Fitting a nanobody to the helical face of a CdiI immunity protein

How do you cover an oily patch of protein without burying the polar groups around it and leaving them unpaired? That is the problem posed by this site on a CdiI immunity protein domain-containing protein from Methylocaldum. Its helices set phenylalanines and isoleucines among serines, histidines and aspartates, and the binder, a nanobody, has to accommodate both kinds of chemistry.

The target sequence is: MMSSFPHLDSFIHIYFGQDFDLIADNMEDLVADFARSSSPDDIRALRADIARFFQQADVESAFKQVYENDIDPHAWHHTADSFLRRVDFLLSNNNP

The starting nanobody is: QVQLVESGGGLVQAGGSLRLSCAASGYTDSIFVSGWYRQAPGKERELVAGITLALQLKYYADSVKGRFTISRDNAKNTVYLQMNSLKPEDTAVYYCAARVLSYGSQSYWGQGTQVTVSS

Structure prediction before any mutation:
């Protein structure tokens, strides 16, 4: 099945893929790095994927099912819900 | 669409130094994160060091902290790994990897360069 959230998939793979999940101490720096390297269109597409992800009935289960091999949000002191909301908030503050 | 070529490996005495280079070519504007991995015989590949493109955020495995330094020369599209105070345990094939922003979440790998540290 093709991914329904291709921009979210890419963001998580780049910064949180299982081999690379230790690269930074805080999410603010990772989102800033992504935003600095991305076009406004790519940022908007990532935020749209996050918004669509929240339309699912059980965000925690859906996130675990798709991304369990890439990231455990609890290692970052988050639930899937709070992780995604934090990323979206940070993207809004870095979007030129 | 991205090609990575490692260089700088070789044989060195314990306590010595080597500098590995990873030259990127092709569609290099898509690279967001680069890293060095290593694999010793009979062991699984492990991440050694990583660096992000824009802010140059850096990661080091505990086993190499204080001895290895990762850096990037943006003008040359080249990532370096300066390896000091080398130990026989650092003996491995070292691979450069890049993670790119693309549909399908692709990573690219170099061919590897052998580092051998003799005691």
């Amino acid at each position: 099945m093709m991914s329904s959230f291709p921009h979210l998939d890419s963001f998580i793979h780049i910064y949180f893929g299982q081999d690379f999940d230790l690269i930074a101490d805080n999410m603010e720096d990772l989102v800033a790095d992504f935003a600095r390297s991305s076009s406004p269109d790519d940022i908007r597409a990532l935020r749209a994927d996050i918004a669509r992800f929240f339309q699912q009935a059980d965000v925690e289960s859906a996130f675990k099912q798709v991304y369990e091999n890439d990231i455990d949000p609890h290692a970052w002191h988050h639930t899937a819900d709070s992780f995604l909301r934090r990323v979206d908030f940070l993207l809004s503050n870095n979007n030129p | 669409q991205v090609q990575l070529v490692e260089s700088g490996g070789g044989l060195v005495q314990a306590g010595g130094s080597l500098r590995l280079s990873c030259a990127a070519s092709g569609y290099t504007d898509s690279i967001f994160v680069s890293g060095w991995y290593r694999q010793a015989p009979g062991k699984e590949r492990e991440l050694v060091a990583g660096i992000t493109l824009a802010l140059q955020l850096k990661y080091y495995a505990d086993s190499v902290k204080g001895r290895f330094t990762i850096s990037r020369d943006n003008a040359k599209n080249t990532v370096y790994l300066q390896m000091n105070s080398l130990k026989p345990e650092d003996t491995a094939v070292y691979y450069c990897a890049a993670r790119v922003l693309s549909y399908g979440s692709q990573s690219y790998w170099g061919q590897g360069t052998q580092v051998t540290v003799s005691s």

Every structure here, and every gain, loss or tie, is a computed estimate rather than a measurement. Residues are numbered sequentially along each chain, with no antibody numbering scheme.

At the start, the nanobody's CDR1 loop lies against the target's Ile14, Phe20 and Phe34. CDR2 gathers around target Asp33, and CDR3 runs along the helix bearing Ser10 and His13. All replacements are in the nanobody, and each variant is built on and compared with the running best, initially the starting design.

Changing tyrosine 59 to glutamate and serine 105 to glycine leaves predicted binding essentially unchanged. Glu59 in CDR2 still rests on the target's Leu22 and Ile23. In CDR3, Gly105 trades a backbone hydrogen bond with target His13 for one with Ser10. The starting design stays.

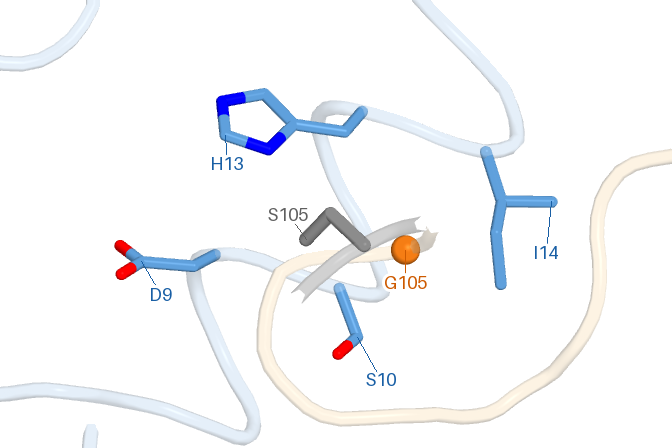
Serine 105 to glycine, with the old side chain in gray, the new residue in orange and target Asp9, Ser10, His13 and Ile14 in blue. Here and below, any dashes link polar atoms that lie close in one sampled model; the discussion ignores those that don't recur across predictions.

With leucine 55 to lysine and tyrosine 59 to valine, the variant ranks far lower. Leu55 had covered target Ala32 and Asp33, and Tyr59 had covered Leu22 and Ile23. The variant has no reliable docked position, so its contacts cannot show which CDR2 replacement is responsible.

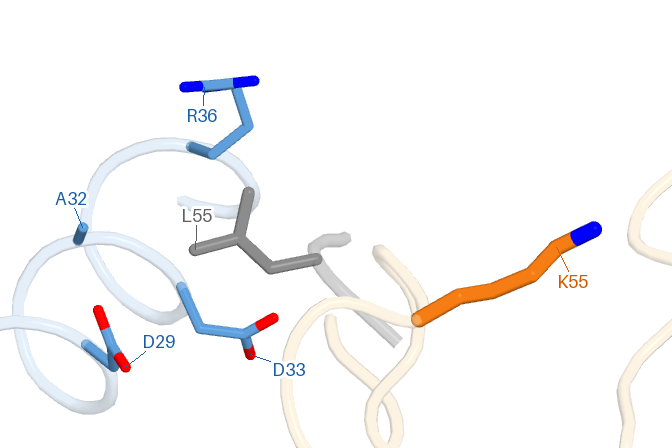
Leucine 55 to lysine, laid onto the earlier design's pose near target Ala32, Asp33 and Arg36.

Leucine 55 to histidine, paired with serine 107 to histidine, also comes out far behind in the prediction. His55 preserves leucine's contacts, but His107 in CDR3 only grazes target His13, to which serine made a hydrogen bond. That loss may matter, as may a more polar side chain at 55.

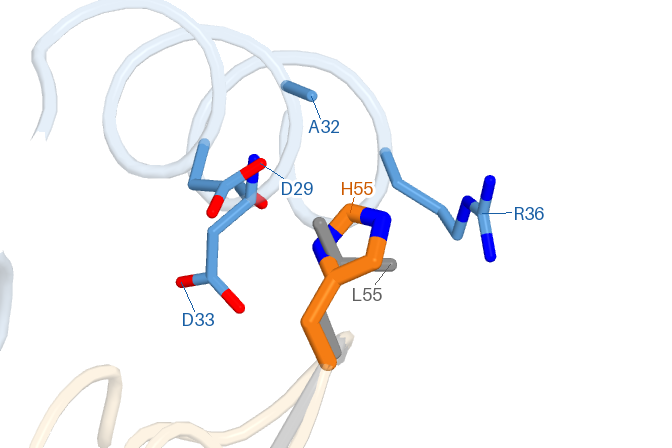
Leucine 55 to histidine, beside target Ala32, Asp33 and Arg36.

Alanine 54 to glycine and leucine 101 to phenylalanine are together predicted to stabilize the complex. Leu101 in CDR3 reached only target Ile14, whereas the phenylalanine also meets His7, Ser10, Phe11, Phe34 and Asp42. Its broad ring appears to fill a partly hydrophobic pocket between helices. Gly54 in CDR2 keeps its backbone hydrogen bond to target Asp33 and adds one to Ser37. This pair becomes the running best.

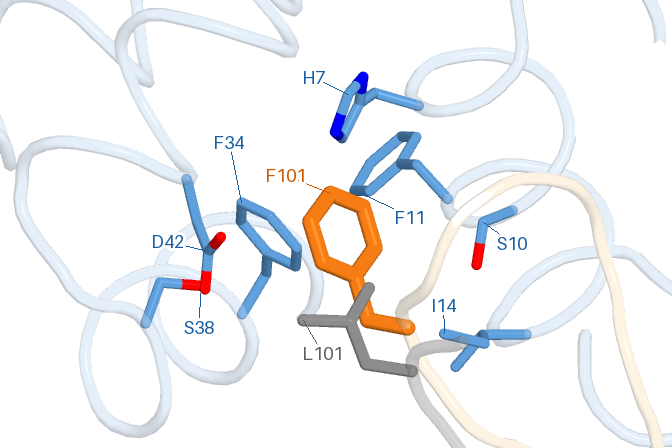
Leucine 101 to phenylalanine, among target His7, Phe11, Ile14 and Phe34.

The variant carrying arginine 99 to phenylalanine and phenylalanine 101 to histidine ranks lower. Arg99 in CDR3 had hydrogen bonded to the target backbone at His13, Ile14 and Gln18. A phenyl ring cannot do that, and it finds no lasting contact. His101 bonds to target Ser10 but loses His7, Phe11 and Asp42, so both replacements plausibly cost something.

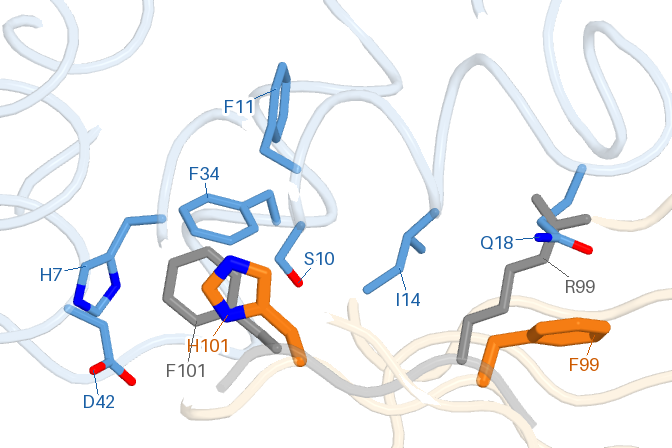
Arginine 99 to phenylalanine and phenylalanine 101 to histidine, with target Ser10, Phe11, Ile14 and Gln18.

Predicted binding is sharply reduced by lysine 58 to tryptophan with phenylalanine 101 to glutamine. The model cannot place this variant with confidence. Lys58 in CDR2 had hardly touched target Ile23, which makes the loss of the ring at 101 the likelier cause, though the tryptophan may contribute.

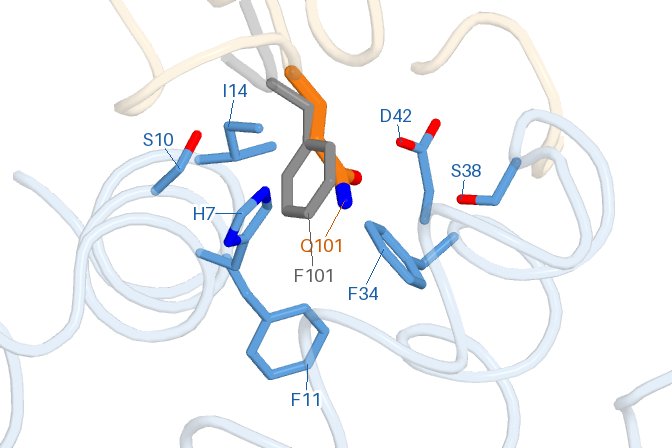
Phenylalanine 101 to glutamine, laid onto the earlier design's pose among target Phe11, Ile14 and Phe34.

Glycine 35 to arginine and tyrosine 103 to threonine make little difference to the ranking. Arg35 gives CDR1 a new hydrogen bond to the backbone of target Gln18, but binder Leu47 and Arg99 lose touch with target Phe20, perhaps offsetting it. Thr103 in CDR3 keeps target Pro6 and His7 while giving up Met2. Neither replacement is kept.

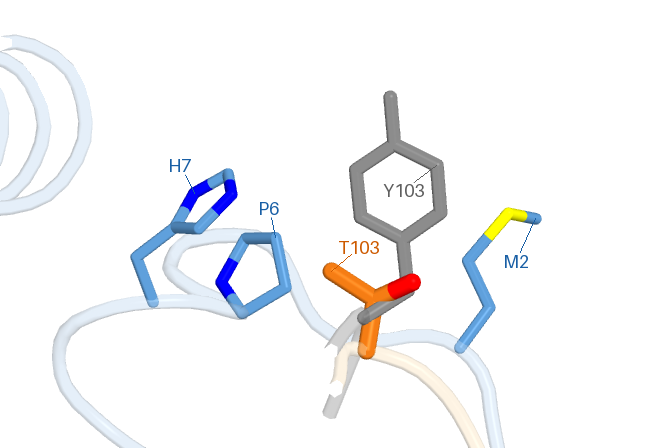
Tyrosine 103 to threonine, near target Met2, Pro6 and His7.

Glycine 54 to phenylalanine, alongside valine 100 to isoleucine, comes out behind in the prediction. Ile100 in CDR3 retains the backbone bond to target Ser10. Phe54 leans on target Arg36 but loses glycine's bond to Ser37, suggesting that bulk shifts this closely fitted part of CDR2.

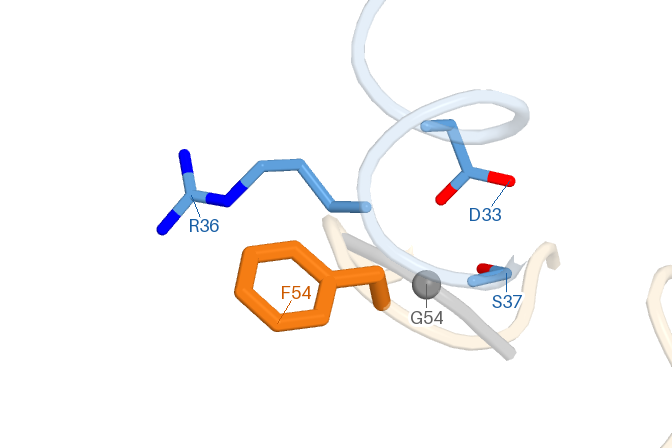
Glycine 54 to phenylalanine, beside target Asp33, Arg36 and Ser37.

When leucine 53 to glutamine is combined with serine 105 to proline, predicted binding is improved. Gln53 in CDR2, like the leucine, only brushes target Asp33 and Ser37. Pro105 extends serine's packing on target His13 to Asp9, and its ring may stiffen CDR3 in a useful shape. The credit cannot be divided, and both enter the running best.

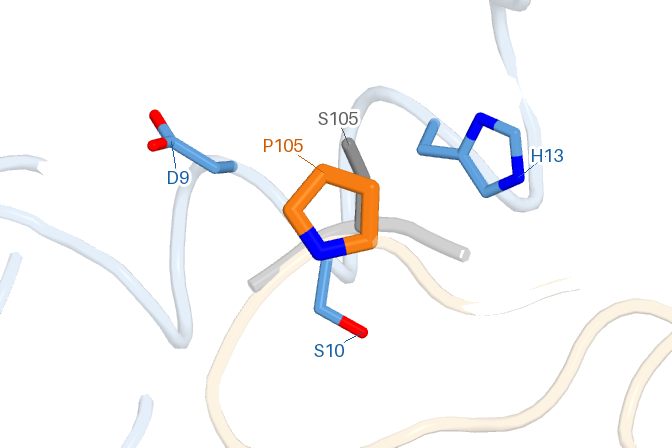
Serine 105 to proline, with target Asp9, Ser10 and His13.

A variant with lysine 58 to histidine and glycine 104 to aspartate ranks far lower. Position 58 stays at the margin. Gly104 in CDR3 had made a backbone-to-backbone hydrogen bond with target Pro6, which the aspartate loses, and binder Ser102 loses its bond to target Ser10. The loop may need a shape that glycine adopts most easily.

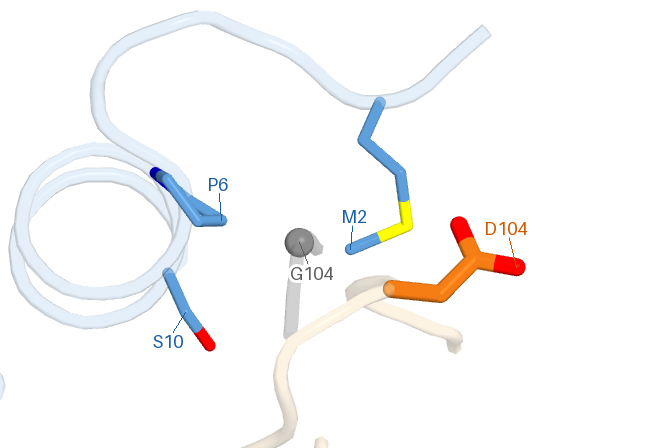
Glycine 104 to aspartate, near target Met2, Pro6 and Ser10.

Valine 33 to leucine plus serine 107 to tyrosine is predicted to destabilize the complex. Leu33 in CDR1 keeps target Phe20 but loses Ile14, while Tyr107 bonds to the backbone of target His13. CDR3 gains other hydrogen bonds, yet Phe101 slips off target Phe11 and Gly104 releases Pro6. The new bonds apparently do not make up for the poorer fit.

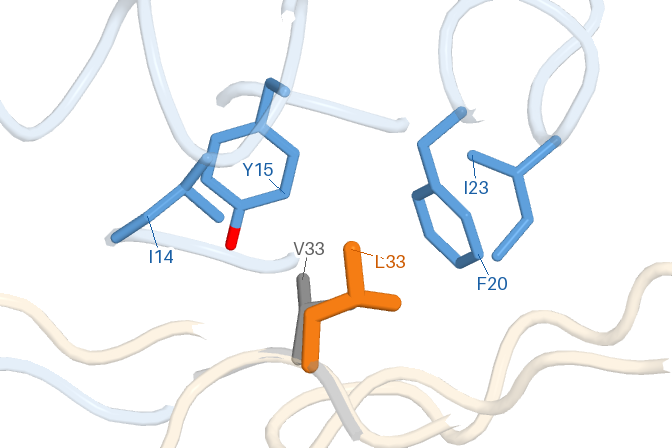
Valine 33 to leucine, with target Ile14, Tyr15, Phe20 and Ile23.

Valine 33 to isoleucine with glycine 54 to tyrosine falls far behind in the prediction. Ile33 adds target Tyr15 and Ile23 to valine's contacts. Tyr54 packs against target Asp33 and Arg36 and hydrogen bonds to Arg36, but loses Ser37. The contacts alone do not explain so large a drop, although a ring at 54 again accompanies a loss.

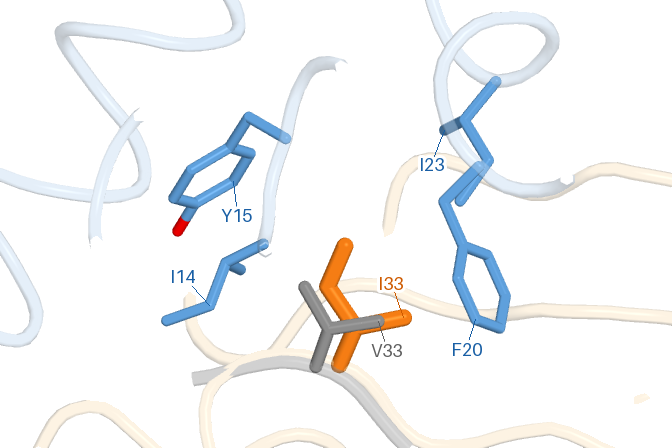
Valine 33 to isoleucine, with target Ile14, Tyr15, Phe20 and Ile23.

Pairing valine 33 to isoleucine with tyrosine 103 to aspartate gives about the same ranking as the running best, which stays. Ile33 adds target Tyr15, and Asp103 meets target Pro6 and His7 as tyrosine did. Isoleucine thus seems tolerated, pointing to Tyr54 as the trouble in the previous variant.

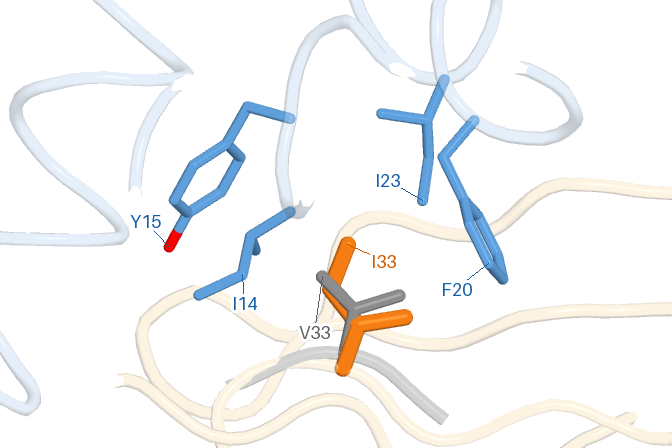
Valine 33 to isoleucine, beside target Ile14, Tyr15 and Phe20.

Tyrosine 103 to arginine and proline 105 to leucine reduce predicted binding. Arg103 keeps target Pro6 and His7, while Leu105 holds His13 but loses Asp9. Since position 103 has accepted quite different residues, removing the proline is the likelier cause, though the added positive charge is not ruled out.

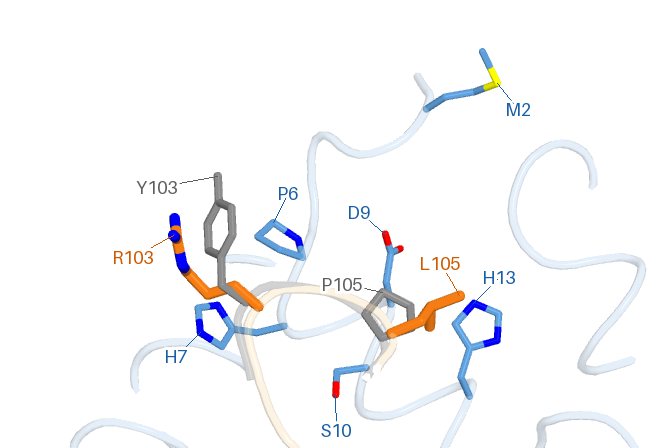
Tyrosine 103 to arginine and proline 105 to leucine, with target Pro6, His7, Asp9 and His13.

The combination of valine 33 to isoleucine and phenylalanine 101 to leucine ranks lower. Ile33 again adds target Tyr15, but Leu101 retreats to Ile14 alone, and binder Val100 loses its backbone bond to target Ser10. With isoleucine apparently harmless, this is good evidence that the pocket favors phenylalanine over a smaller hydrophobic residue.

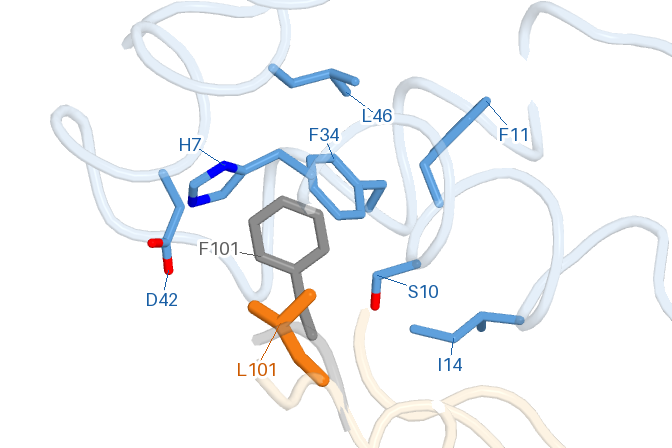
Phenylalanine 101 to leucine, among target His7, Phe11, Ile14 and Phe34.

Leucine 57 to tyrosine and serine 102 to lysine come out behind in the prediction. Tyr57 in CDR2 gains a hydrogen bond to target Asp29 and loses contact with Ala24. Lys102 keeps the backbone bond to target Ser10. These modest changes offer no clear explanation.

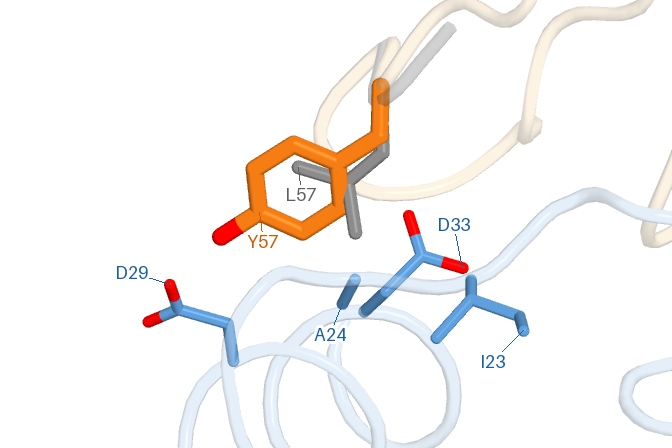
Leucine 57 to tyrosine, near target Ala24, Asp29 and Asp33.

Phenylalanine 32 to lysine, together with serine 102 to glycine, ranks higher. In CDR1, the lysine retains phenylalanine's packing on target Ile14 and Phe34, adds Tyr15, and hydrogen bonds to Ser37 and Ser38. A hydrocarbon stem with a charged tip plausibly suits this border between oily and polar surface. Gly102 preserves the bond to target Ser10 and may share the credit, while Gly54 gives up its bond to target Ser37. Both replacements join the running best.

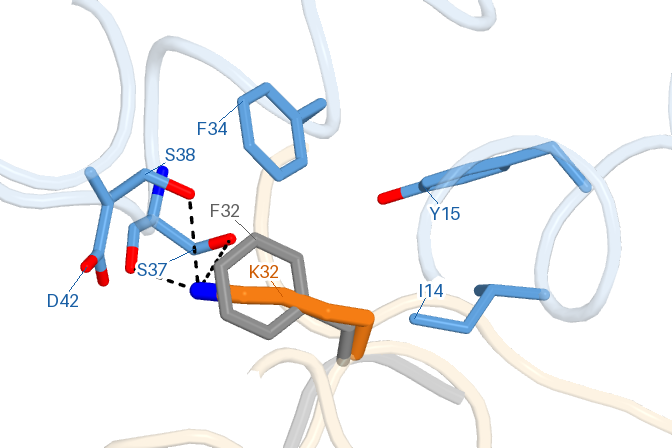
Phenylalanine 32 to lysine, with target Ile14, Tyr15, Phe34, Ser37 and Ser38.

Predicted binding is about the same after tyrosine 59 to phenylalanine and tyrosine 103 to phenylalanine. Phe59 still covers target Leu22 and Ile23, and Phe103 still covers Met2 and Pro6, so neither hydroxyl seems necessary. Some packing on target Asp19 and Phe20 is lost elsewhere, and the tyrosines stay.

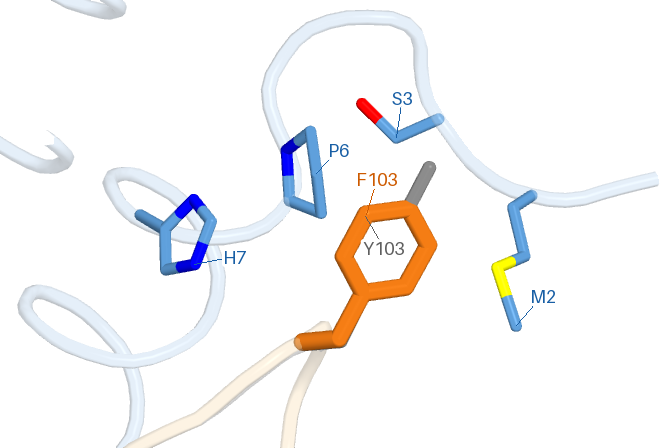
Tyrosine 103 to phenylalanine, near target Met2, Pro6 and His7.

Glutamine 56 to alanine with arginine 99 to lysine ties with the running best and is not adopted. Position 56 in CDR2 scarcely reaches target Asp33 either way. Lys99 loses the bonds to the target backbone at Ile14 and Gln18, but keeps the one at His13 and still packs on Ile14 and Phe20, which appears to be enough.

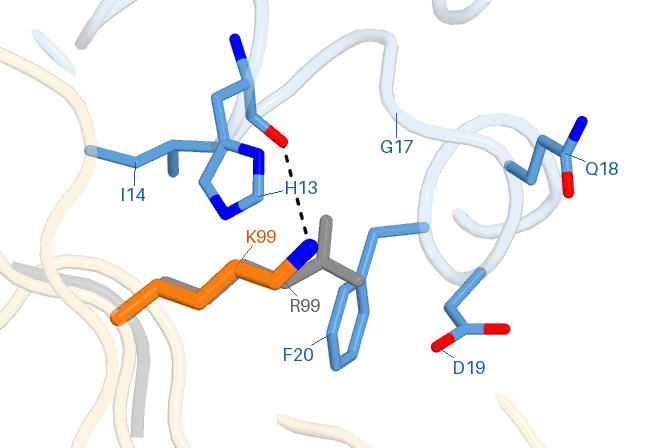
Arginine 99 to lysine, with target His13, Ile14, Gln18 and Phe20.

The best design overall carries Lys32, Gln53, Gly54, Phe101, Gly102 and Pro105. It ranks far higher than the start, and its modelled interface is confident.

Its sequence is: QVQLVESGGGLVQAGGSLRLSCAASGYTDSIKVSGWYRQAPGKERELVAGITQGLQLKYYADSVKGRFTISRDNAKNTVYLQMNSLKPEDTAVYYCAARVFGYGPQSYWGQGTQVTVSS

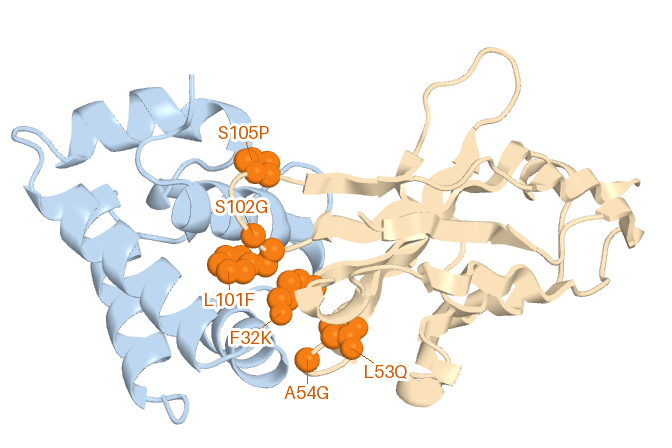
The final complex, with the target in pale blue, the nanobody in pale orange and the side chains that differ from the start as orange spheres.

Against this target, the predictions favor phenylalanine at binder position 101, filling the pocket by target Phe11, Ile14 and Phe34. They favor a long, positively charged side chain at 99 to reach the target backbone at His13, and valine or isoleucine at 33 over target Ile14 and Phe20. Lysine at 32 appears to suit the edge by target Ser37 and Ser38. Along the target helix from Pro6 to His13, the preferred CDR3 has glycines at 102 and 104, proline at 105 and serine at 107. Around target Asp33, the preferred CDR2 has glycine at 54 and leucines at 55 and 57.

Binder positions 56, 59 and 103 look more forgiving. The predictions argue against rings at 54, smaller or polar residues at 101, aspartate at 104, and polar replacements at 55, though these preferences all rest on paired changes. They also caution against chasing extra hydrogen bonds at the expense of a close fit.